# Substitutions in a nanobody designed against pullulanase

The target is pullulanase from Bacillales.

Target sequence, possibly a single domain: MLNFTSYTVDQIKDAFGILSGQRYEFMIDVEVEEDDELYTENGLYIRTLYLVDEEKTGILKYELIEKVTNRYIELELEEDELQAVESFCKEHVQDGAVK

Starting nanobody, numbered sequentially along the chain: EVQLVESGGGLVQPGGSLTLSCAASGFTSSDGDAAWYRQAPGKKRELVAGIFHFDVIVYDDSVKGRFTISRDNAKNSVYLQMNSLRAEDTAVYYCARAEKIGKNIFRIVWGQGTLVTVSS

Predicted complex (target, then binder):
């Protein structure tokens, strides 16, 4: 079970103007139980590319990253965990919008 | 000062292969968005392939399955592998890269181009 503790969100600028939709980069700090396969002593964050588009809205890609070391964690989120991340991104995406 | 230098162009037979390289210098980051464009005589400059944030890759439909874009962030370089070349691929190929010039402000820097000629 993922416990989201803090986050940042930024809208990604498409300097070339060729990608459709609005893309956001989330950095989400997460805590898990010590017996969880995702557990690491240094802590964990999820780097998430979130798309808002007429045809599709949701997570395009994500990376699990160990804090301190910035090493990629080569595991996948369970379906319910991925849905939790998507719901979190949906709730907070407006915080990254450029006025 | 930022610069992009393309190399690897030349004359090649239909069905042949070339690898284009684009070396960047003076950029503050080695992982910025990059793309290859091409321009044939009398035509508009058109996108060939791009590699973007999170390694999102886009290809023009006319080159899918034949061309592969890649990058090497340690060498600050972007590559275009071109296979199964056709006469219609004849063009000047330009490397383009986003340069950060402020907080969330970017401009496109262009190389001078490298000529690819596909001819029997």
């Amino acid at each position: 079970m993922l416990n989201f503790t803090s986050y940042t969100v930024d809208q990604i600028k498409d300097a070339f103007g060729i990608l459709s939709g609005q893309r956001y980069e989330f950095m989400i700090d997460v805590e898990v139980e010590e017996d969880d396969e995702l557990y690491t002593e240094n802590g964990l964050y999820i780097r998430t590319l979130y798309l808002v588009d007429e045809e599709k809205t949701g997570i395009l890609k994500y990376e699990l990253i160990e804090k301190v070391t910035n090493r990629y964690i080569e595991l996948e989120l369970e379906e319910d965990e991925l849905q939790a991340v998507e719901s979190f991104c949906k709730e907070h995406v407006q915080d990254g919008a450029v006025k | 000062e930022v610069q992009l230098v393309e190399s690897g162009g030349g004359l090649v037979q239909p069905g042949g292969s070339l690898t284009l390289s684009c070396a960047a210098s003076g950029f503050t980051s080695s992982d910025g968005d990059a793309a290859w464009y091409r321009q044939a005589p009398g035509k508009k400059r058109e996108l060939v392939a791009g590699i973007f944030h999170f390694d999102v890759i886009v290809y023009d439909d006319s080159v899918k399955g034949r061309f592969t874009i890649s990058r090497d962030n340690a060498k600050n370089s972007v590559y275009l592998q071109m296979n199964s070349l056709r006469a219609e691929d004849t063009a000047v190929y330009y490397c383009a890269r986003a340069e950060k010039i402020g907080k969330n402000i970017f401009r496109i820097v262009w190389g001078q181009g490298t000529l690819v000629t596909v001819s029997s």

All structures and outcomes here are predicted, and none is measured.

## D33→E + F106→L

Against the target, the D33→E + F106→L variant is predicted to perform worse than the starting design, which remains the baseline. Binder D33 in CDR1 rests against target F16, close to the like charge of target D14. Binder F106 in CDR3 covers target K13 and A15. Glutamate lengthens the acidic side chain and leucine removes an aromatic ring, but the variant cannot be placed reliably, and neither change can be singled out.

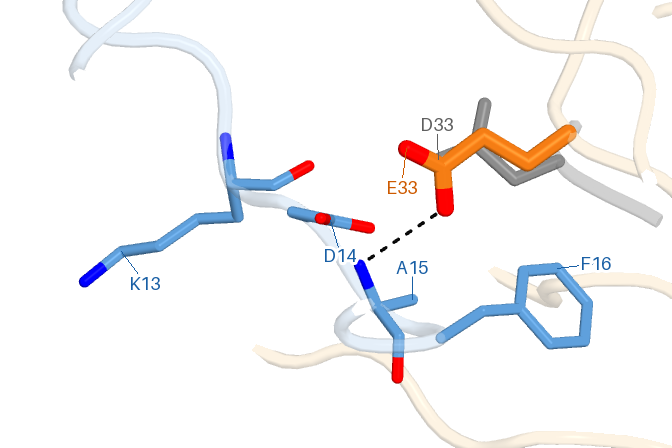
D33→E beside target K13, D14, A15 and F16, with the old side chain gray, the new one orange and target residues blue. Each close-up shows one of several predicted models, with close polar atoms joined by dashes; the description keeps to bonds found in a majority of the models.

## V56→Y

With V56→Y, predicted binding goes up. In CDR2, valine only grazes target L49 and K61, whereas tyrosine lies against target L19, L49 and L60. Covering these leucines with a larger ring plausibly outweighs the loss of a hydrogen bond between binder H53 and target R47. The variant becomes the baseline.

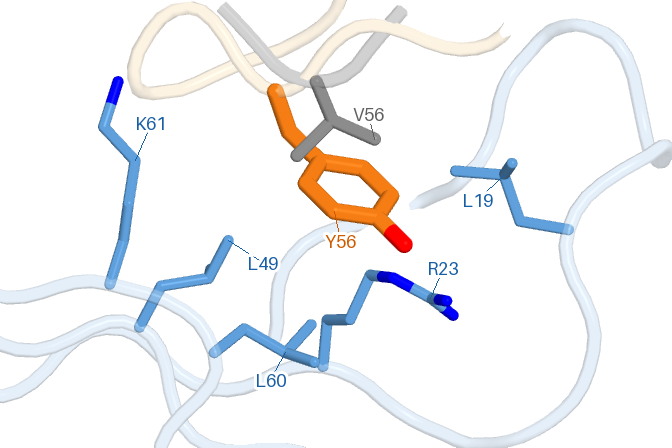
V56→Y with target L19, R23, L49, L60 and K61.

## A98→G + N104→F

Introduced into the baseline, A98→G + N104→F produces a gain in predicted binding. Both positions lie in CDR3. Binder N104 scarcely reaches target K13, while phenylalanine meets target Q11, K13 and V98, whose aliphatic portions suit a nonpolar ring. Binder position 98 stays at the fringe of target A15 and F16.

Elsewhere, binder D33 settles against target A15 and hydrogen-bonds to its backbone, and binder F52 reaches target D14. The new ring is the more visible explanation, but glycine may also help the loops settle. Both substitutions are carried forward.

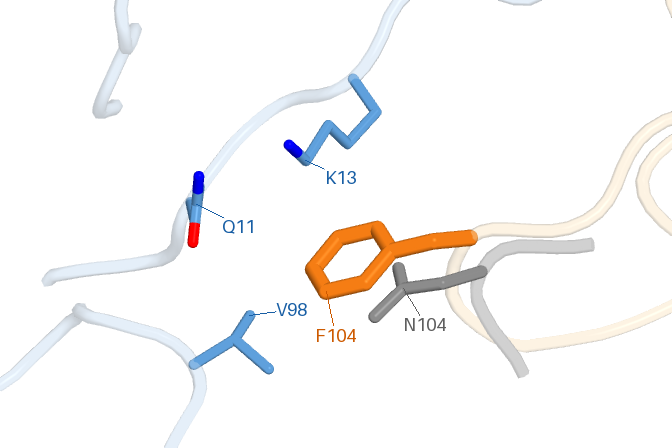
N104→F with target Q11, K13 and V98.

## H53→W + F54→A

The H53→W + F54→A variant is predicted to perform far worse than the baseline. In CDR2, H53 contacts target I12 and hydrogen-bonds to target E25. Binder F54 spreads across target R47, T48, L49, K61, Y62 and E63, with a backbone hydrogen bond to K61. The variant has no dependable modelled position. Alanine probably leaves the target's strands uncovered, and tryptophan may crowd the neighbouring site. Neither is kept.

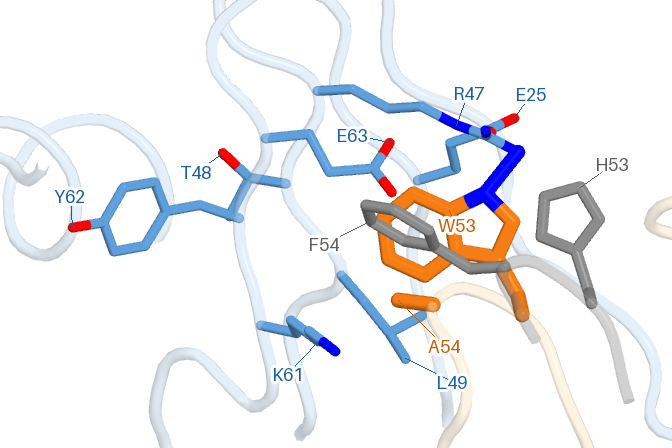
H53→W + F54→A with target E25, R47, L49, K61 and E63.

## H53→K

With H53→K, predicted binding stays put. Lysine preserves the contact with target I12 and replaces the hydrogen bond to target E25 with a salt bridge, but it also brings positive charge near target R47. Attraction and repulsion may roughly cancel. Among the surrounding adjustments, binder F54 trades target Y62 and E63 for E25, and binder D55 gains a backbone hydrogen bond to target K61. The baseline keeps histidine.

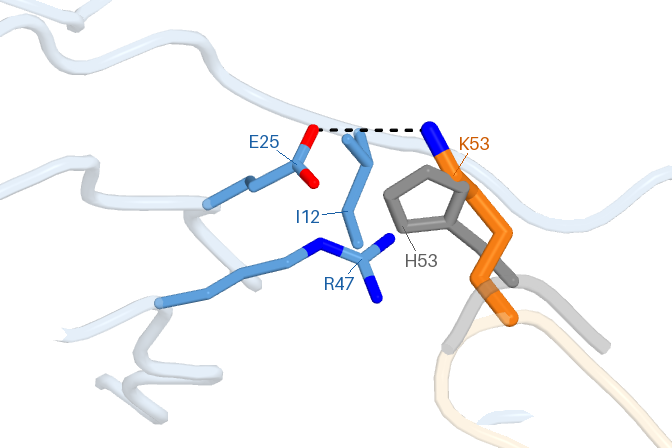
H53→K with target I12, E25 and R47.

## F52→W + Y56→N

Introducing F52→W + Y56→N produces a loss in predicted binding, and the pair is dropped. In CDR2, tryptophan retains the phenylalanine's contacts with target D14, F16, I18 and L19 and adds a hydrogen bond to D14. Asparagine keeps only target L49, where tyrosine also reaches L19, R23 and L60.

Binder CDR3 also loosens: F104, F106 and I108 lose target Q11, D14 and A15, respectively, while binder D33 nears the negative charge of target D14. The bulkier tryptophan may displace its neighbours, although the polar asparagine could also contribute.

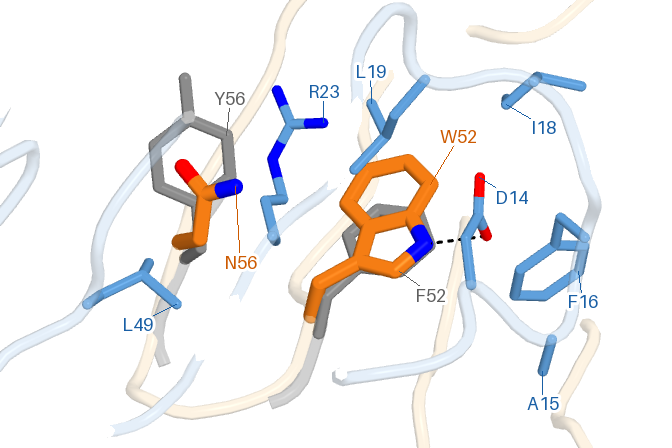
F52→W + Y56→N with target D14, F16, I18, L19, R23 and L49.

## A34→Y + G98→L

Against the target, A34→Y + G98→L is expected to perform far worse than the baseline. Binder A34 in CDR1 only brushes target F16, as binder G98 does target A15 and F16. No reliable complex emerges for the variant, which is discarded. Large side chains here may intrude on the space around target F16 or disturb the nanobody's own packing.

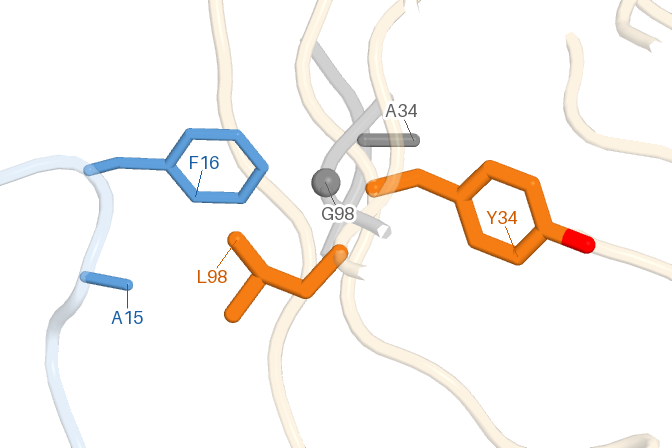
A34→Y + G98→L with target A15 and F16.

## F52→L + D55→S

With F52→L + D55→S, computed binding goes down, so the baseline stands. Leucine holds target D14 and L19 but gives up the ring's contacts with target F16 and I18, even as binder V58 moves against target I18 and L19. Serine in CDR2, like the aspartate it replaces, hardly meets target K61. Thinner coverage of the target's hydrophobic loop may explain the loss, but it cannot be assigned to leucine alone.

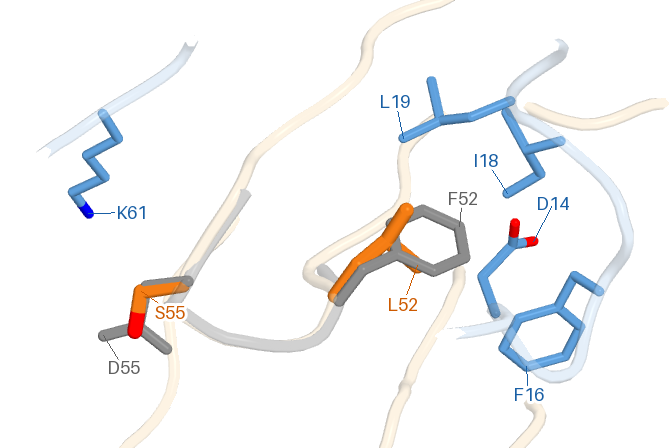
F52→L + D55→S with target D14, F16, I18, L19 and K61.

## A34→R + D55→Y

Introduced into the baseline, A34→R + D55→Y produces a large loss in predicted binding and is not retained. Arginine, like alanine, makes only marginal contact with target F16. Tyrosine turns a faint contact with target K61 into a backbone hydrogen bond, and binder F106 loses target D14. These modest shifts do not explain so large a drop, though this is another variant that enlarges binder A34.

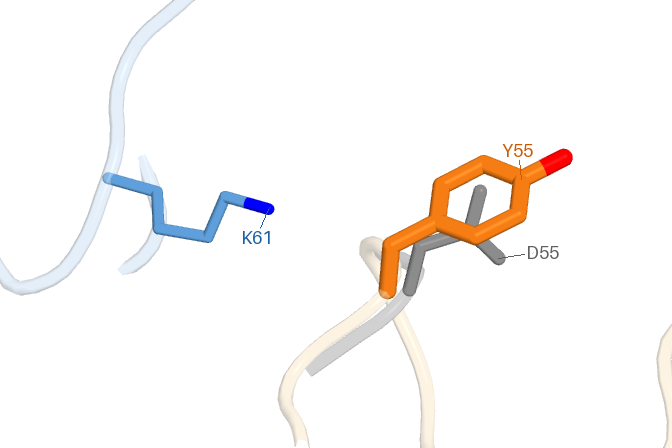
D55→Y with target K61.

## A35→D + F104→L

The A35→D + F104→L variant is predicted to fare far worse than the baseline and is set aside. Binder A35 in CDR1 sits directly against target F16, and binder F104 covers target Q11, K13 and V98. The variant's placement is too uncertain to define new contacts. Burying a carboxylate against an aromatic ring is probably costly, but the smaller leucine may share responsibility.

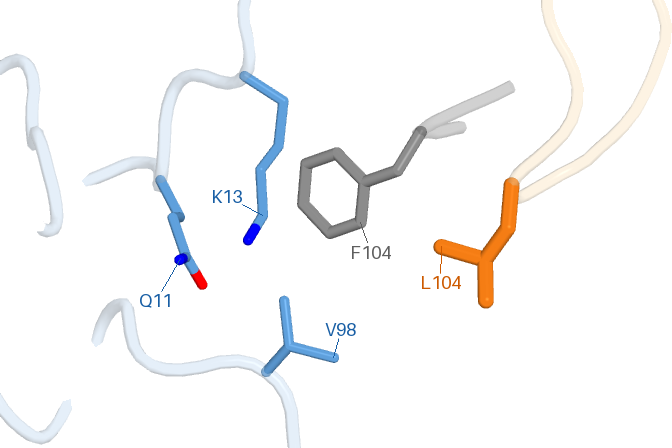
F104→L with target Q11, K13 and V98, shown with the variant laid onto the earlier design's pose.

## F52→L + Y56→V

With F52→L + Y56→V, predicted binding is about unchanged, and the baseline is retained. Here leucine maintains the phenylalanine's contacts with target D14, F16, I18 and L19, suggesting that an aliphatic side chain can serve if the loop stays covered. Valine keeps target L19 but loses R23, L49 and L60.

Binder H53 also packs less against target E25. Possible compensation comes from binder D33 meeting target D14, binder V58 meeting target I18, and a backbone hydrogen bond between binder D55 and target K61.

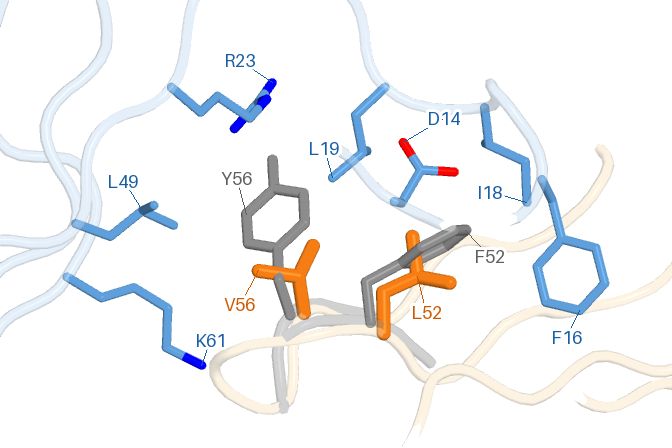
F52→L + Y56→V with target D14, F16, I18, L19, R23 and L49.

## D31→T + Y56→V

Introducing D31→T + Y56→V produces a gain in modelled binding. In CDR1, D31 has no consistent target contact, and threonine only skims target A15. Valine again keeps just target L19 of the tyrosine's partners. Binder H53 leaves target E25, losing its hydrogen bond, and shifts onto target L19 and L49. Binder D33 gains target D14, while binder F54 loses target Y62.

Removing a negative charge from the loop that faces target D14 may help, and histidine may cover surface that tyrosine vacates. Neither effect is isolated. The pair enters the baseline, returning position 56 to its starting residue.

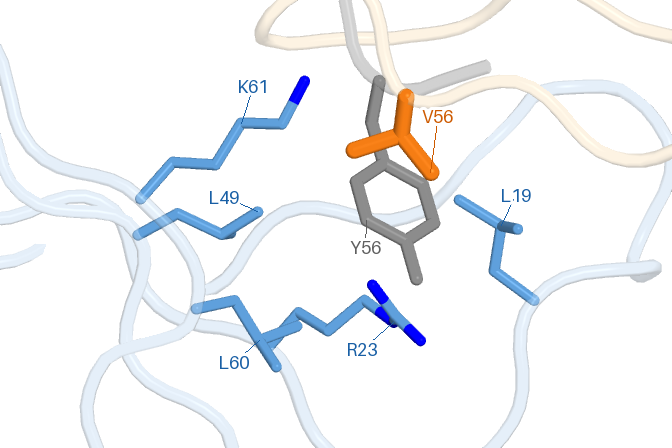
Y56→V with target L19, R23, L49, L60 and K61.

## F54→T

Against the target, the F54→T variant is predicted to perform far worse than the baseline. The phenylalanine spans target E25, R47, T48, L49 and K61 and makes a backbone hydrogen bond to K61. With threonine, no trustworthy binding arrangement is found. This lone substitution ties the loss to binder position 54, where a short polar side chain probably cannot cover the target's leucine and the long stems of its charged neighbours. Phenylalanine stays.

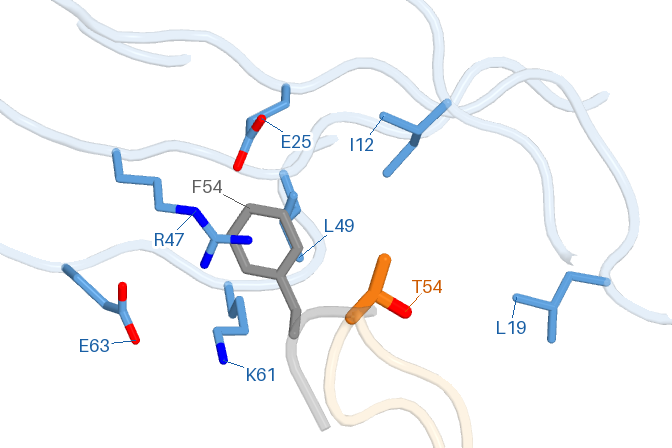
F54→T with target E25, R47, L49, K61 and E63.

## A34→Y + F106→V

With A34→Y + F106→V, predicted binding falls sharply, and neither is kept. Tyrosine makes no more of target F16 than alanine does. Valine retains target K13 and A15 but loses D14. Binder D33 loses its packing against target D14 and A15 and its hydrogen bond to the A15 backbone, and now faces the like charge of D14. Bulk at binder position 34 may dislodge this neighbour, though the shorter valine could also matter.

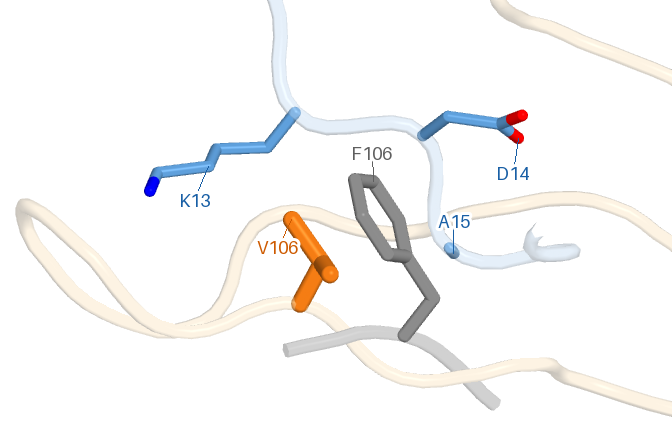
F106→V with target K13, D14 and A15.

## H53→K + R97→Y

Introduced into the baseline, H53→K + R97→Y produces no net change in predicted binding and is not adopted. Histidine contacts target I12, D14, L19 and L49, whereas lysine merely grazes I12. In CDR3, arginine and tyrosine alike scarcely touch target F16. The histidine's contacts appear dispensable, consistent with the earlier result for H53→K alone.

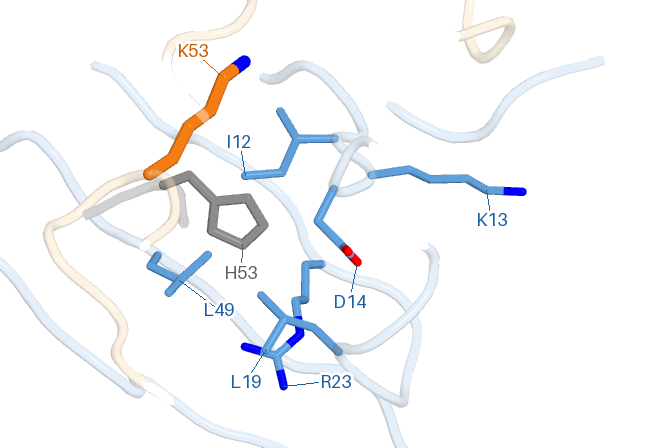
H53→K with target I12, D14, L19 and L49.

## F104→L + I108→F

The F104→L + I108→F variant is predicted to perform worse than the baseline, which stands. In CDR3, leucine keeps target Q11, K13 and V98 and adds I12, while the new phenylalanine meets target A15 and F16 just as isoleucine does. The contacts do not explain the loss. A poorer match of shape at either position is possible.

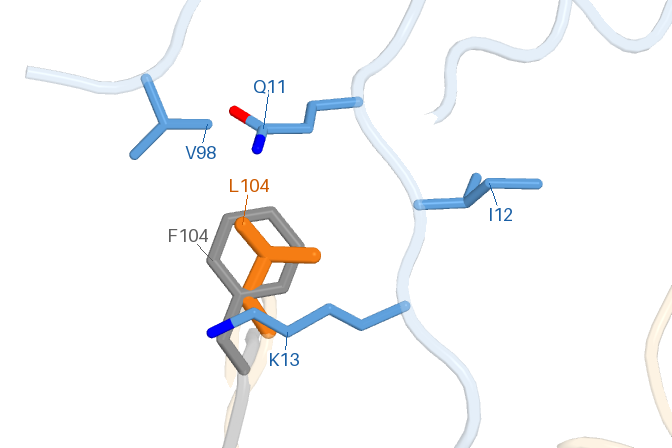
F104→L with target Q11, I12, K13 and V98.

## D31→T + A98→G + N104→F: the resulting design

The best design overall comes from the D31→T + Y56→V variant and differs from the start by D31→T + A98→G + N104→F. It is predicted to bind far better than the starting nanobody, and its interface is modelled with confidence.

Final sequence: EVQLVESGGGLVQPGGSLTLSCAASGFTSSTGDAAWYRQAPGKKRELVAGIFHFDVIVYDDSVKGRFTISRDNAKNSVYLQMNSLRAEDTAVYYCARGEKIGKFIFRIVWGQGTLVTVSS

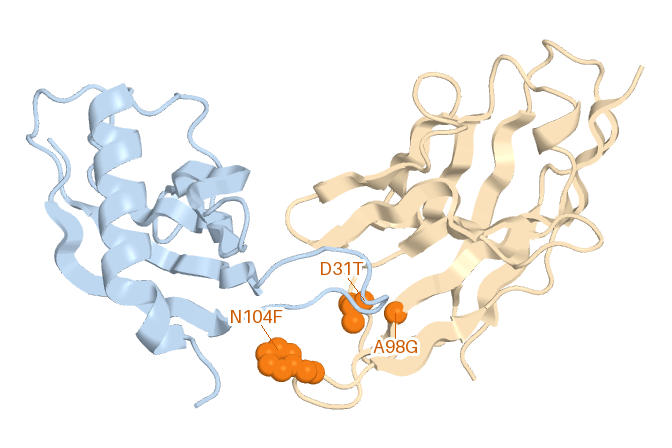
The whole final complex, with the target pale blue, the binder pale orange and side chains that differ from the start as orange spheres.

## What the predictions favor

The predictions favor close, largely nonpolar coverage of the target loop from I12 to L19. Binder D33, A35, F52, A96, I108 and framework Y37 surround target F16, with D33 also hydrogen-bonding to the backbone of target A15. Binder L47 and V58 cover target I18. On the target's strands, the large ring of binder F54 is the clearest individual requirement. Aromatic residues at binder positions 104 and 106, beside target K13, are also favored, although that evidence comes from paired substitutions.

Other binder positions allow more freedom. Position 53 accepts histidine or lysine, position 56 suits tyrosine or valine depending on context, and position 52 tolerates leucine in one pairing. Threonine at 31 and glycine at 98 each accompany a gain.

The predictions argue against replacing binder F54 with a small residue. With less certainty about the individual cause, they also disfavor bulk at binder positions 34 and 98, a negative charge at 35, and loss of the rings at 104 and 106.